The target is the small subunit of acetolactate synthase.

Target sequence: MLHVPQPRGERPMKSHYSDAPQAQPVARHTLAVLVDNEPGVLARISGMFSGRGYNIESLTVSETEHEQHRSRITIVTSGTAGVIEQIKAQLERLVPVHRVDDLTTHGEALERELALVKVVGRGDHRVEALRLAQAFGARTVDATLNSFIFEYTGTIDEVERFIKVMAEAGLVEVARTGIAALIRGSEGL

Starting binder sequence: MSLPELLRSIKERAEEIASKYGLDAARAYMKEQAYRNLRIPGIKVILELRVKVGDRTHLGIVSVR

Backbone model:
Amino acid sequence: MLHVPQPRGERPMKSHYSDAPQAQPVARHTLAVLVDNEPGVLARISGMFSGRGYNIESLTVSETEHEQHRSRITIVTSGTAGVIEQIKAQLERLVPVHRVDDLTTHGEALERELALVKVVGRGDHRVEALRLAQAFGARTVDATLNSFIFEYTGTIDEVERFIKVMAEAGLVEVARTGIAALIRGSEGL
Amino acid sequence: MSLPELLRSIKERAEEIASKYGLDAARAYMKEQAYRNLRIPGIKVILELRVKVGDRTHLGIVSVR
Repeated sequence: MLHVPQPRGERPMKSHYSDAPQAQPVARHTLAVLVDNEPGVLARISGMFSGRGYNIESLTVSETEHEQHRSRITIVTSGTAGVIEQIKAQLERLVPVHRVDDLTTHGEALERELALVKVVGRGDHRVEALRLAQAFGARTVDATLNSFIFEYTGTIDEVERFIKVMAEAGLVEVARTGIAALIRGSEGL
Repeated sequence: MSLPELLRSIKERAEEIASKYGLDAARAYMKEQAYRNLRIPGIKVILELRVKVGDRTHLGIVSVR
């Protein structure tokens, strides 16, 4: 497997093995943030992300099941492993934040999302859209002579991949429910 | 007001509205509250609450950008 390291800064060419650290991959992470009964937590999280230029894809605010003075904030963000650890550390330093868990690295978390995807096309494009949606196991929930709406449920990555593929097949609209996430097994949170 | 207090307030009012006027009205109330209190410009914010009506619990989900 041939690998071409990326030079850092103004380096002209690949040189010695130790001259440039290997770039870490960017990945999507889902962070669960438990917040205490303190004012202004959402504004503080928003300000932290804006001020540092971190990328937020979505932010879900929800109640916890059993802790009456806490709320859950689920943040979908992207970055390298180092950036994600930096985000965790910054969140954990906020006074109203009780705990931050990275559900993506947990390995036992189940994440699901439902999307509705509308595609428009005629002839071969319409047939291709249907074939692609069927390959993903999406459910056809509406059809006209030149359009479909498909319902697809999966992990965040599966939903994103489905949307990306359908973008090549006449996608005109997407509606997403947001992410539901549970740790697998018999333990509750 | 803290976030847990805000969510409890929204949840309790949404439950009253759902009981009196139905789940669609409760969802509209949740959307209004998310827009007023939870919106972050440029970020999709999702509010998710369990809304109890009688002995049934409904998952209410709304989003704002």

All structures here are computed rather than measured, as is every verdict on whether a swap strengthens, weakens or maintains binding.

What happens when the starting binder takes E5D in its first helix and R50N in its first strand? The mutant ranks higher, and both swaps are kept. The shorter Asp5 only grazes target Asn37, which Glu5 rested against. Arg50 formed salt bridges with target Glu63 and Glu65 and hydrogen bonds with Glu63 and Thr64, whereas Asn50 simply hydrogen-bonds to Glu65. These reduced contacts do not explain the gain, and neither swap can be credited alone.

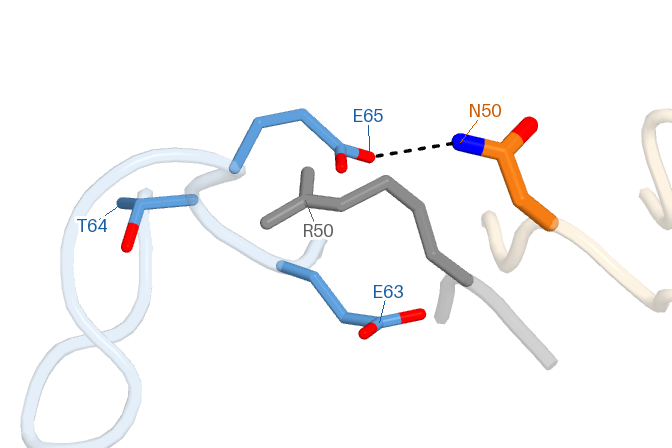
R50N is shown with the old side chain in gray, the new one in orange, and target Glu63, Thr64 and Glu65 in blue. Only one of the repeated predictions is pictured each time, with dashes for its possible hydrogen bonds; the text goes by what most predictions agree on, which may be fewer bonds.

How does the binder respond to two hydrophobic swaps, L7F in the first helix and L47I in the first strand? It ranks far lower than the best design so far. Leu7 lay against target Val61 and Ser62, while Leu47 brushed Val61. The mutant cannot be placed reliably on the target, so its contacts are unknown. A phenyl ring may be too bulky at position 7, but either swap could be responsible.

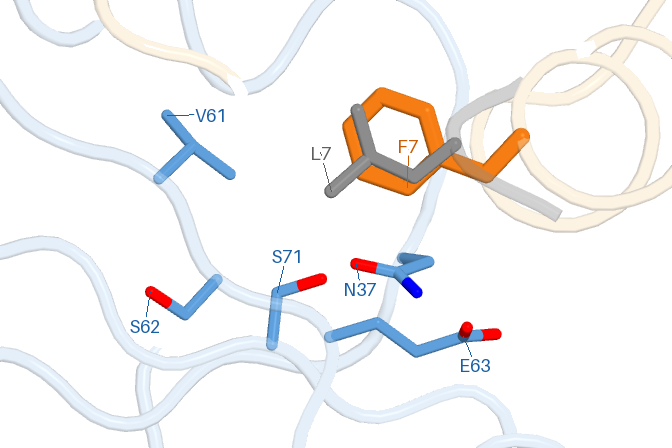
L7F is shown with target Asn37, Val61, Ser62, Glu63 and Ser71.

What does S2G do in the loop before the binder's first helix? It is predicted to stabilize the complex and is carried forward. Ser2 hydrogen-bonded to target Asn37 and leaned on Asn37 and Glu38, whereas Gly2 only skims those residues and Pro39. Meanwhile, binder Asp5 settles against Asn37 and gains hydrogen bonds to it. Removing the serine side chain may let the start of the helix fit this target loop better.

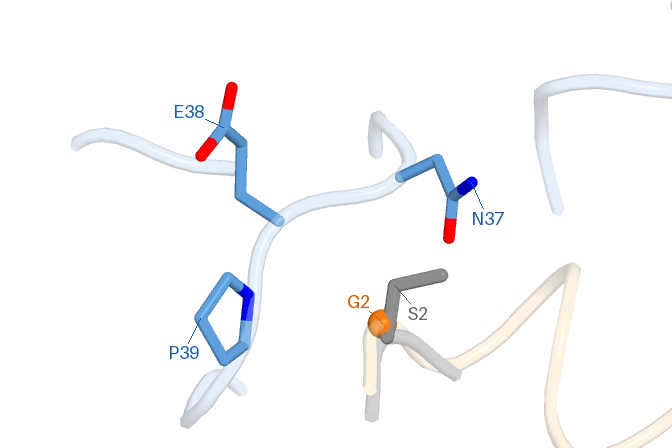
S2G appears beside target Asn37, Glu38 and Pro39.

What if the binder's first strand receives L47I and E48V together? This mutant ranks far lower. Residue 47 still touches target Val61, residue 48 keeps its backbone hydrogen bond with Val61, and binder Ile46 gains a contact with target Thr177. Isoleucine and valine generally suit strands, so neither that preference nor the contacts account for the drop.

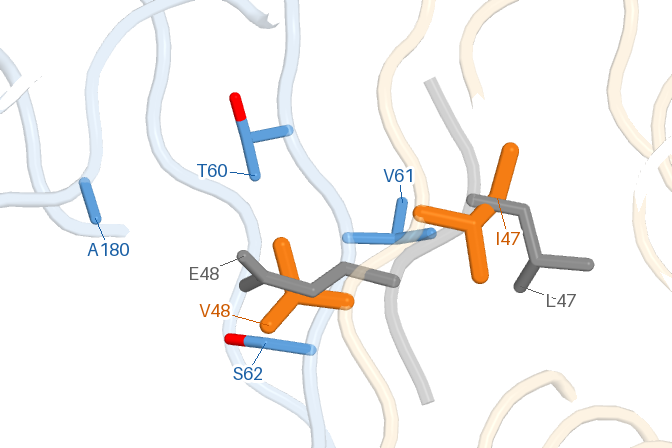
E48V and L47I are drawn with target Thr60, Val61, Ser62 and Ala180.

How do two asparagines, G2N and P4N, fare around the start of the binder's first helix? They are predicted to destabilize the complex greatly. Asn2 hydrogen-bonds to target Asn37 and lies along Asn37, Glu38 and Pro39. Pro4 nestled among target Asp36, Asn37, His69, Arg70 and Ser71, but Asn4 retains only His69 and Arg70. Binder Asp5 also loses its hold on Asn37. A side chain at position 2 may compete with Asp5 for that partner, although the swap at position 4 could matter just as much.

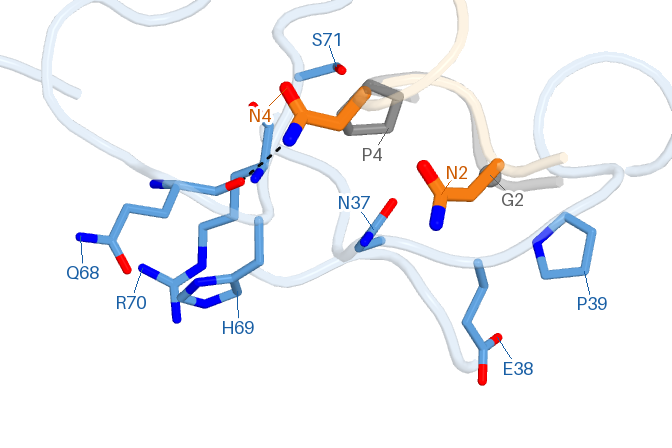
P4N and G2N are shown with target Asn37 to Pro39 and Gln68 to Ser71.

Does the length of the binder's acidic side chains matter in D5E and E48D? The pair ranks lower. Glu5 keeps a backbone hydrogen bond to target Asn37 but lacks the side-chain bond and close fit of Asp5, while binder Gly2 gains a backbone bond to Asn37. Asp48 pairs with the backbone of target Val61 just as Glu48 did. The shorter acid may suit position 5 better, though this mutant does not separate the two effects.

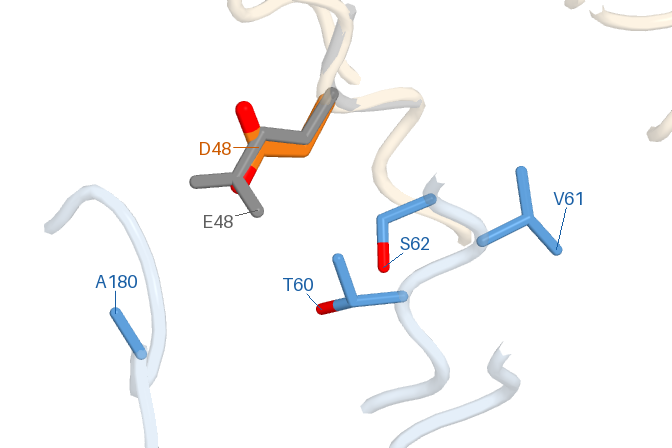
E48D appears with target Thr60, Val61, Ser62 and Ala180.

What follows from L7N alone in the first helix? The mutant ranks far lower, and no dependable model of its complex emerges. Asparagine is close to leucine in size but polar, and it is probably a poor match for the greasy side chain of target Val61, which Leu7 covered along with Ser62. Together with the earlier phenylalanine mutant, this suggests that the site needs both hydrophobicity and a particular shape.

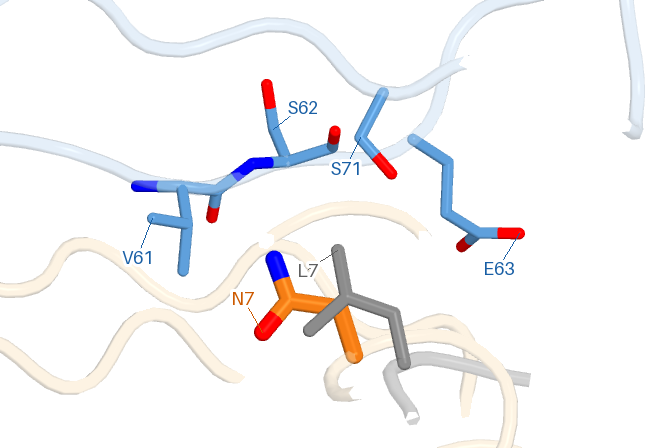
L7N is laid onto the earlier design's pose, beside target Val61, Ser62, Glu63 and Ser71.

And P4I, near the beginning of the same helix? A large destabilization of the complex is predicted. Ile4 keeps most of the proline's neighbors, though not target Asp36, and the backbones of binder Leu3 and Ile4 now hydrogen-bond to target Asn37. However, close contact is lost between binder Leu3, Asp5 and Leu7 and target Val41, Asn37 and Ser62, respectively. The larger, branched side chain may nudge the helix out of its seat.

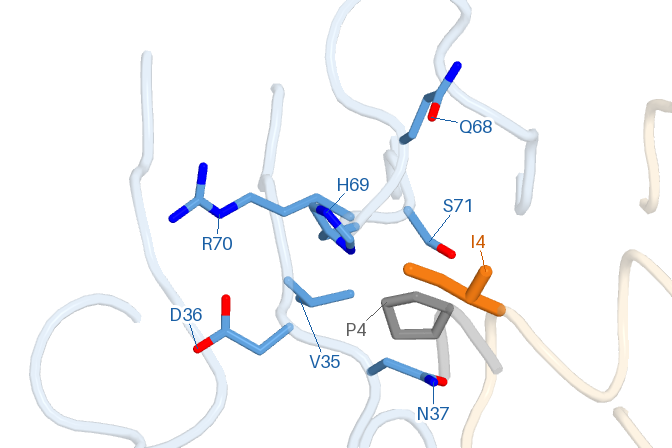
P4I is drawn with target Val35 to Asn37 and Gln68 to Ser71.

Farther along the helix, what is the effect of K11Y? It ranks far below the best design so far. Lys11 rested against target Glu63 and formed a salt bridge with it, which neutral tyrosine cannot do. The mutant's position on the target is uncertain, so the lost charge and the bulk of the ring remain only plausible causes.

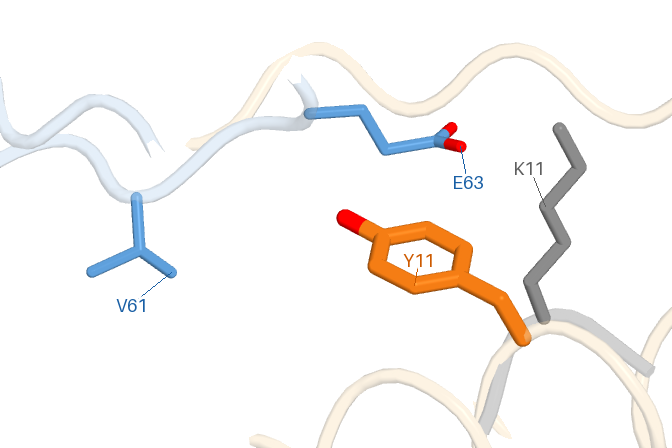
K11Y is overlaid on the earlier design's pose, with target Val61 and Glu63.

What comes of combining P4A with Q33M in the binder's second helix? The combination is predicted to stabilize the complex and becomes the best design so far. Unlike proline, alanine has a backbone NH to donate, and the Ala4 backbone hydrogen-bonds to target Asn37 and Ser71 while the residue stays against Asn37, His69 and Arg70. Binder Leu3 also gains a backbone bond to Asn37, although binder Leu3, Asp5 and Ile40 lose snug contact with target Val41, Asn37 and Leu42, respectively.

Alanine may offer backbone bonding without the bulk of isoleucine or asparagine. Neither Gln33 nor Met33 touches the target consistently, but that swap could act through the binder's own fold, so the credit belongs to the pair.

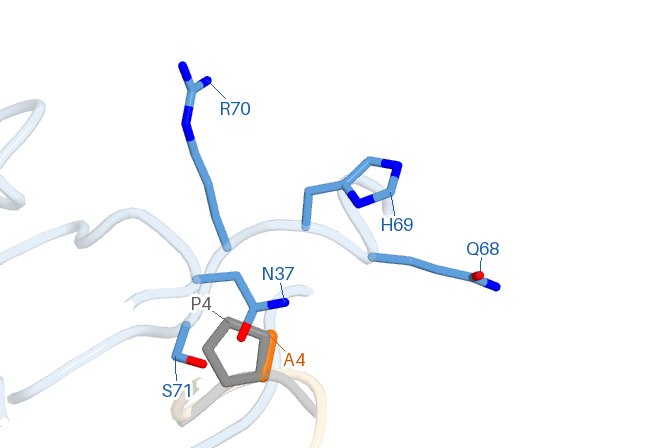
P4A is shown with the old binder laid onto the new pose, near target Asn37 and Gln68 to Ser71.

How does the strand swap L47I behave by itself? It ranks far lower. Ile47 presses more closely on target Val61 than Leu47 did, and binder Ile46 and Ile61 both reach target Thr177, but binder Leu3 loses touch with Val61. Branching next to the backbone may alter how the helix and strand share that target residue. This swap could also have contributed to the losses in both earlier mutants that carried it.

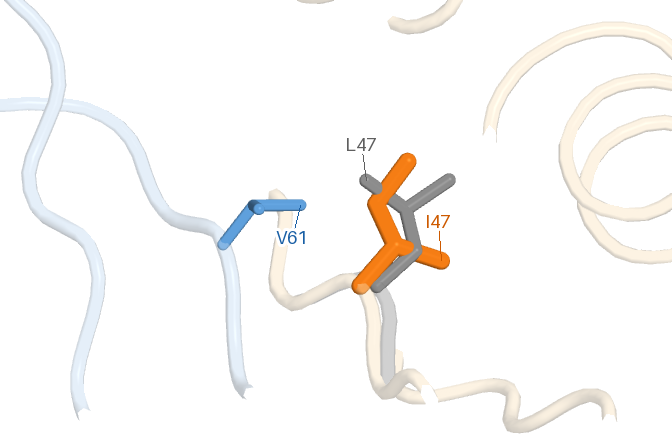
L47I appears beside target Val61, with the old binder laid onto the new pose.

What about the neighboring swaps V45T and I46F in that strand? Together they are predicted to destabilize the complex severely. Val45 lightly touched target Leu59 and Val61, while Thr45 brushes only Leu59. Phe46 preserves the backbone bonds to target Leu59 and Val61 and the contact with Thr60, and adds contacts with Ser58 and Arg176. A poorly accommodated hydroxyl at position 45 or a crowded ring at position 46 could be at fault, but the contacts do not settle it.

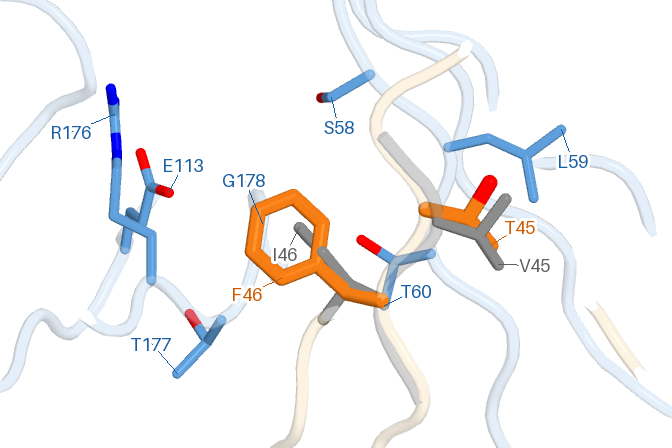
I46F and V45T are shown with the old binder laid onto the new pose, near target residues including Ser58, Leu59, Thr60 and Arg176.

Where does I46A leave the binder? This mutant ranks lower. Like Ile46, Ala46 bonds to the backbone of target Leu59 and Val61 and touches Thr60, though a methyl group presumably buries less surface. Binder Ile61 gains a contact with target Thr177, while binder Lys44 comes close to target Arg176, where the two positive charges may repel.

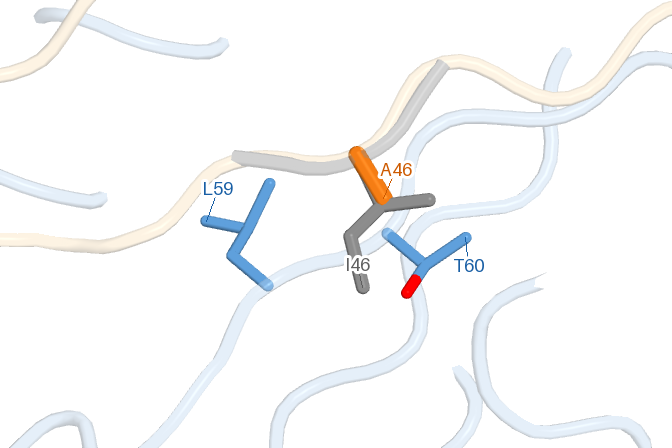
I46A is drawn with target Leu59 and Thr60, the old binder laid onto the new pose.

In the binder's second helix, what does L38S bring? The mutant ranks far lower and has no trustworthy modelled arrangement on the target. Leu38 made a hydrophobic contact with Leu42 in a target helix. Small, polar serine probably cannot replace that contact, and it may also support the binder's helix less well.

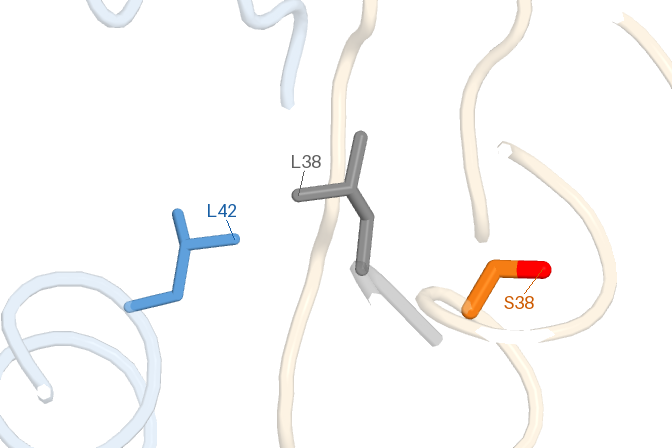
L38S is laid onto the earlier design's pose, next to target Leu42.

What happens with E48L in the first strand? The swap is predicted to destabilize the complex. Leu48 keeps the backbone bond with target Val61 and adds contacts with Thr60 and Ser62, while binder Ile46 and Ile61 reach target Thr177. However, binder Asn50 loses the backbone hydrogen bond it makes to target Glu63 in the best design so far. The strand may shift unfavorably, though the contacts offer no common explanation for the valine, aspartate and leucine mutants at position 48.

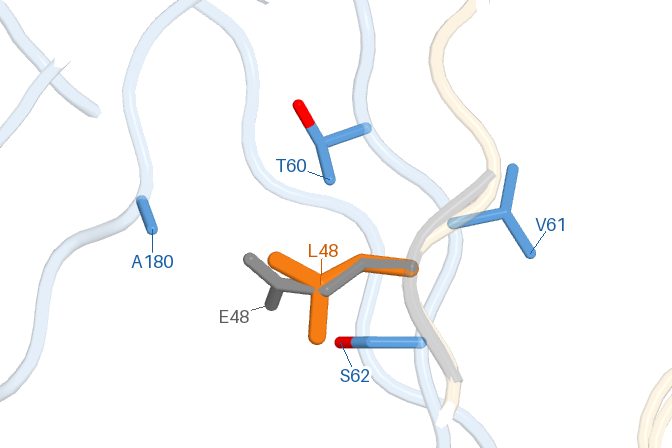
E48L is shown with the old binder laid onto the new pose, beside target Thr60, Val61, Ser62 and Ala180.

The best design overall carries S2G, P4A, E5D, Q33M and R50N. It ranks far higher than the starting binder, and its interface is predicted with confidence.

Final binder sequence: MGLADLLRSIKERAEEIASKYGLDAARAYMKEMAYRNLRIPGIKVILELNVKVGDRTHLGIVSVR

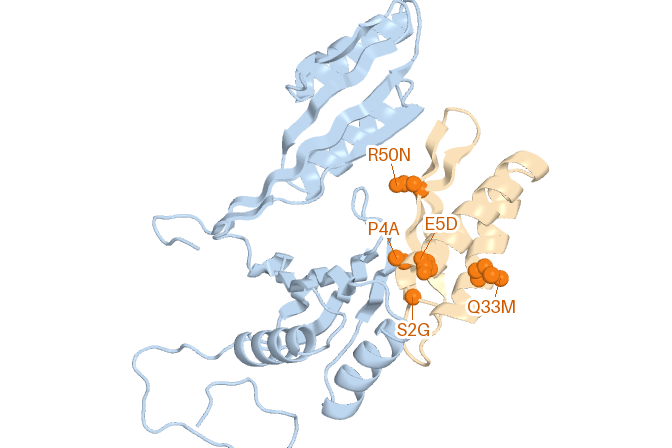
The whole final complex shows the target in pale blue and the binder in pale orange, with side chains that differ from the start as orange spheres.

For this target, the predictions favor a binder helix that begins close against target Asn37, with small residues at its tip: glycine at position 2, alanine at 4 and aspartate at 5, the last two adopted in paired swaps. Along the helix, they favor aliphatic Leu3 and Leu7 against target Val61, and positively charged Lys11 opposite target Glu63. In the second helix, hydrophobic Leu38 meets target Leu42.

They also favor a binder strand whose backbone, at positions 44, 46 and 48, pairs with target Leu59 and Val61. Val45, Ile46, Leu47 and Glu48 are the best-ranked combination tried there, and the salt bridges of binder Arg50 appear dispensable. The swaps to avoid are a bulky residue at binder position 4, polar replacements for Leu7 or Leu38, tyrosine at 11, alanine at 46, isoleucine at 47 and leucine at 48. Added contact is a poor guide by itself, since several mutants touch new target residues and still rank lower.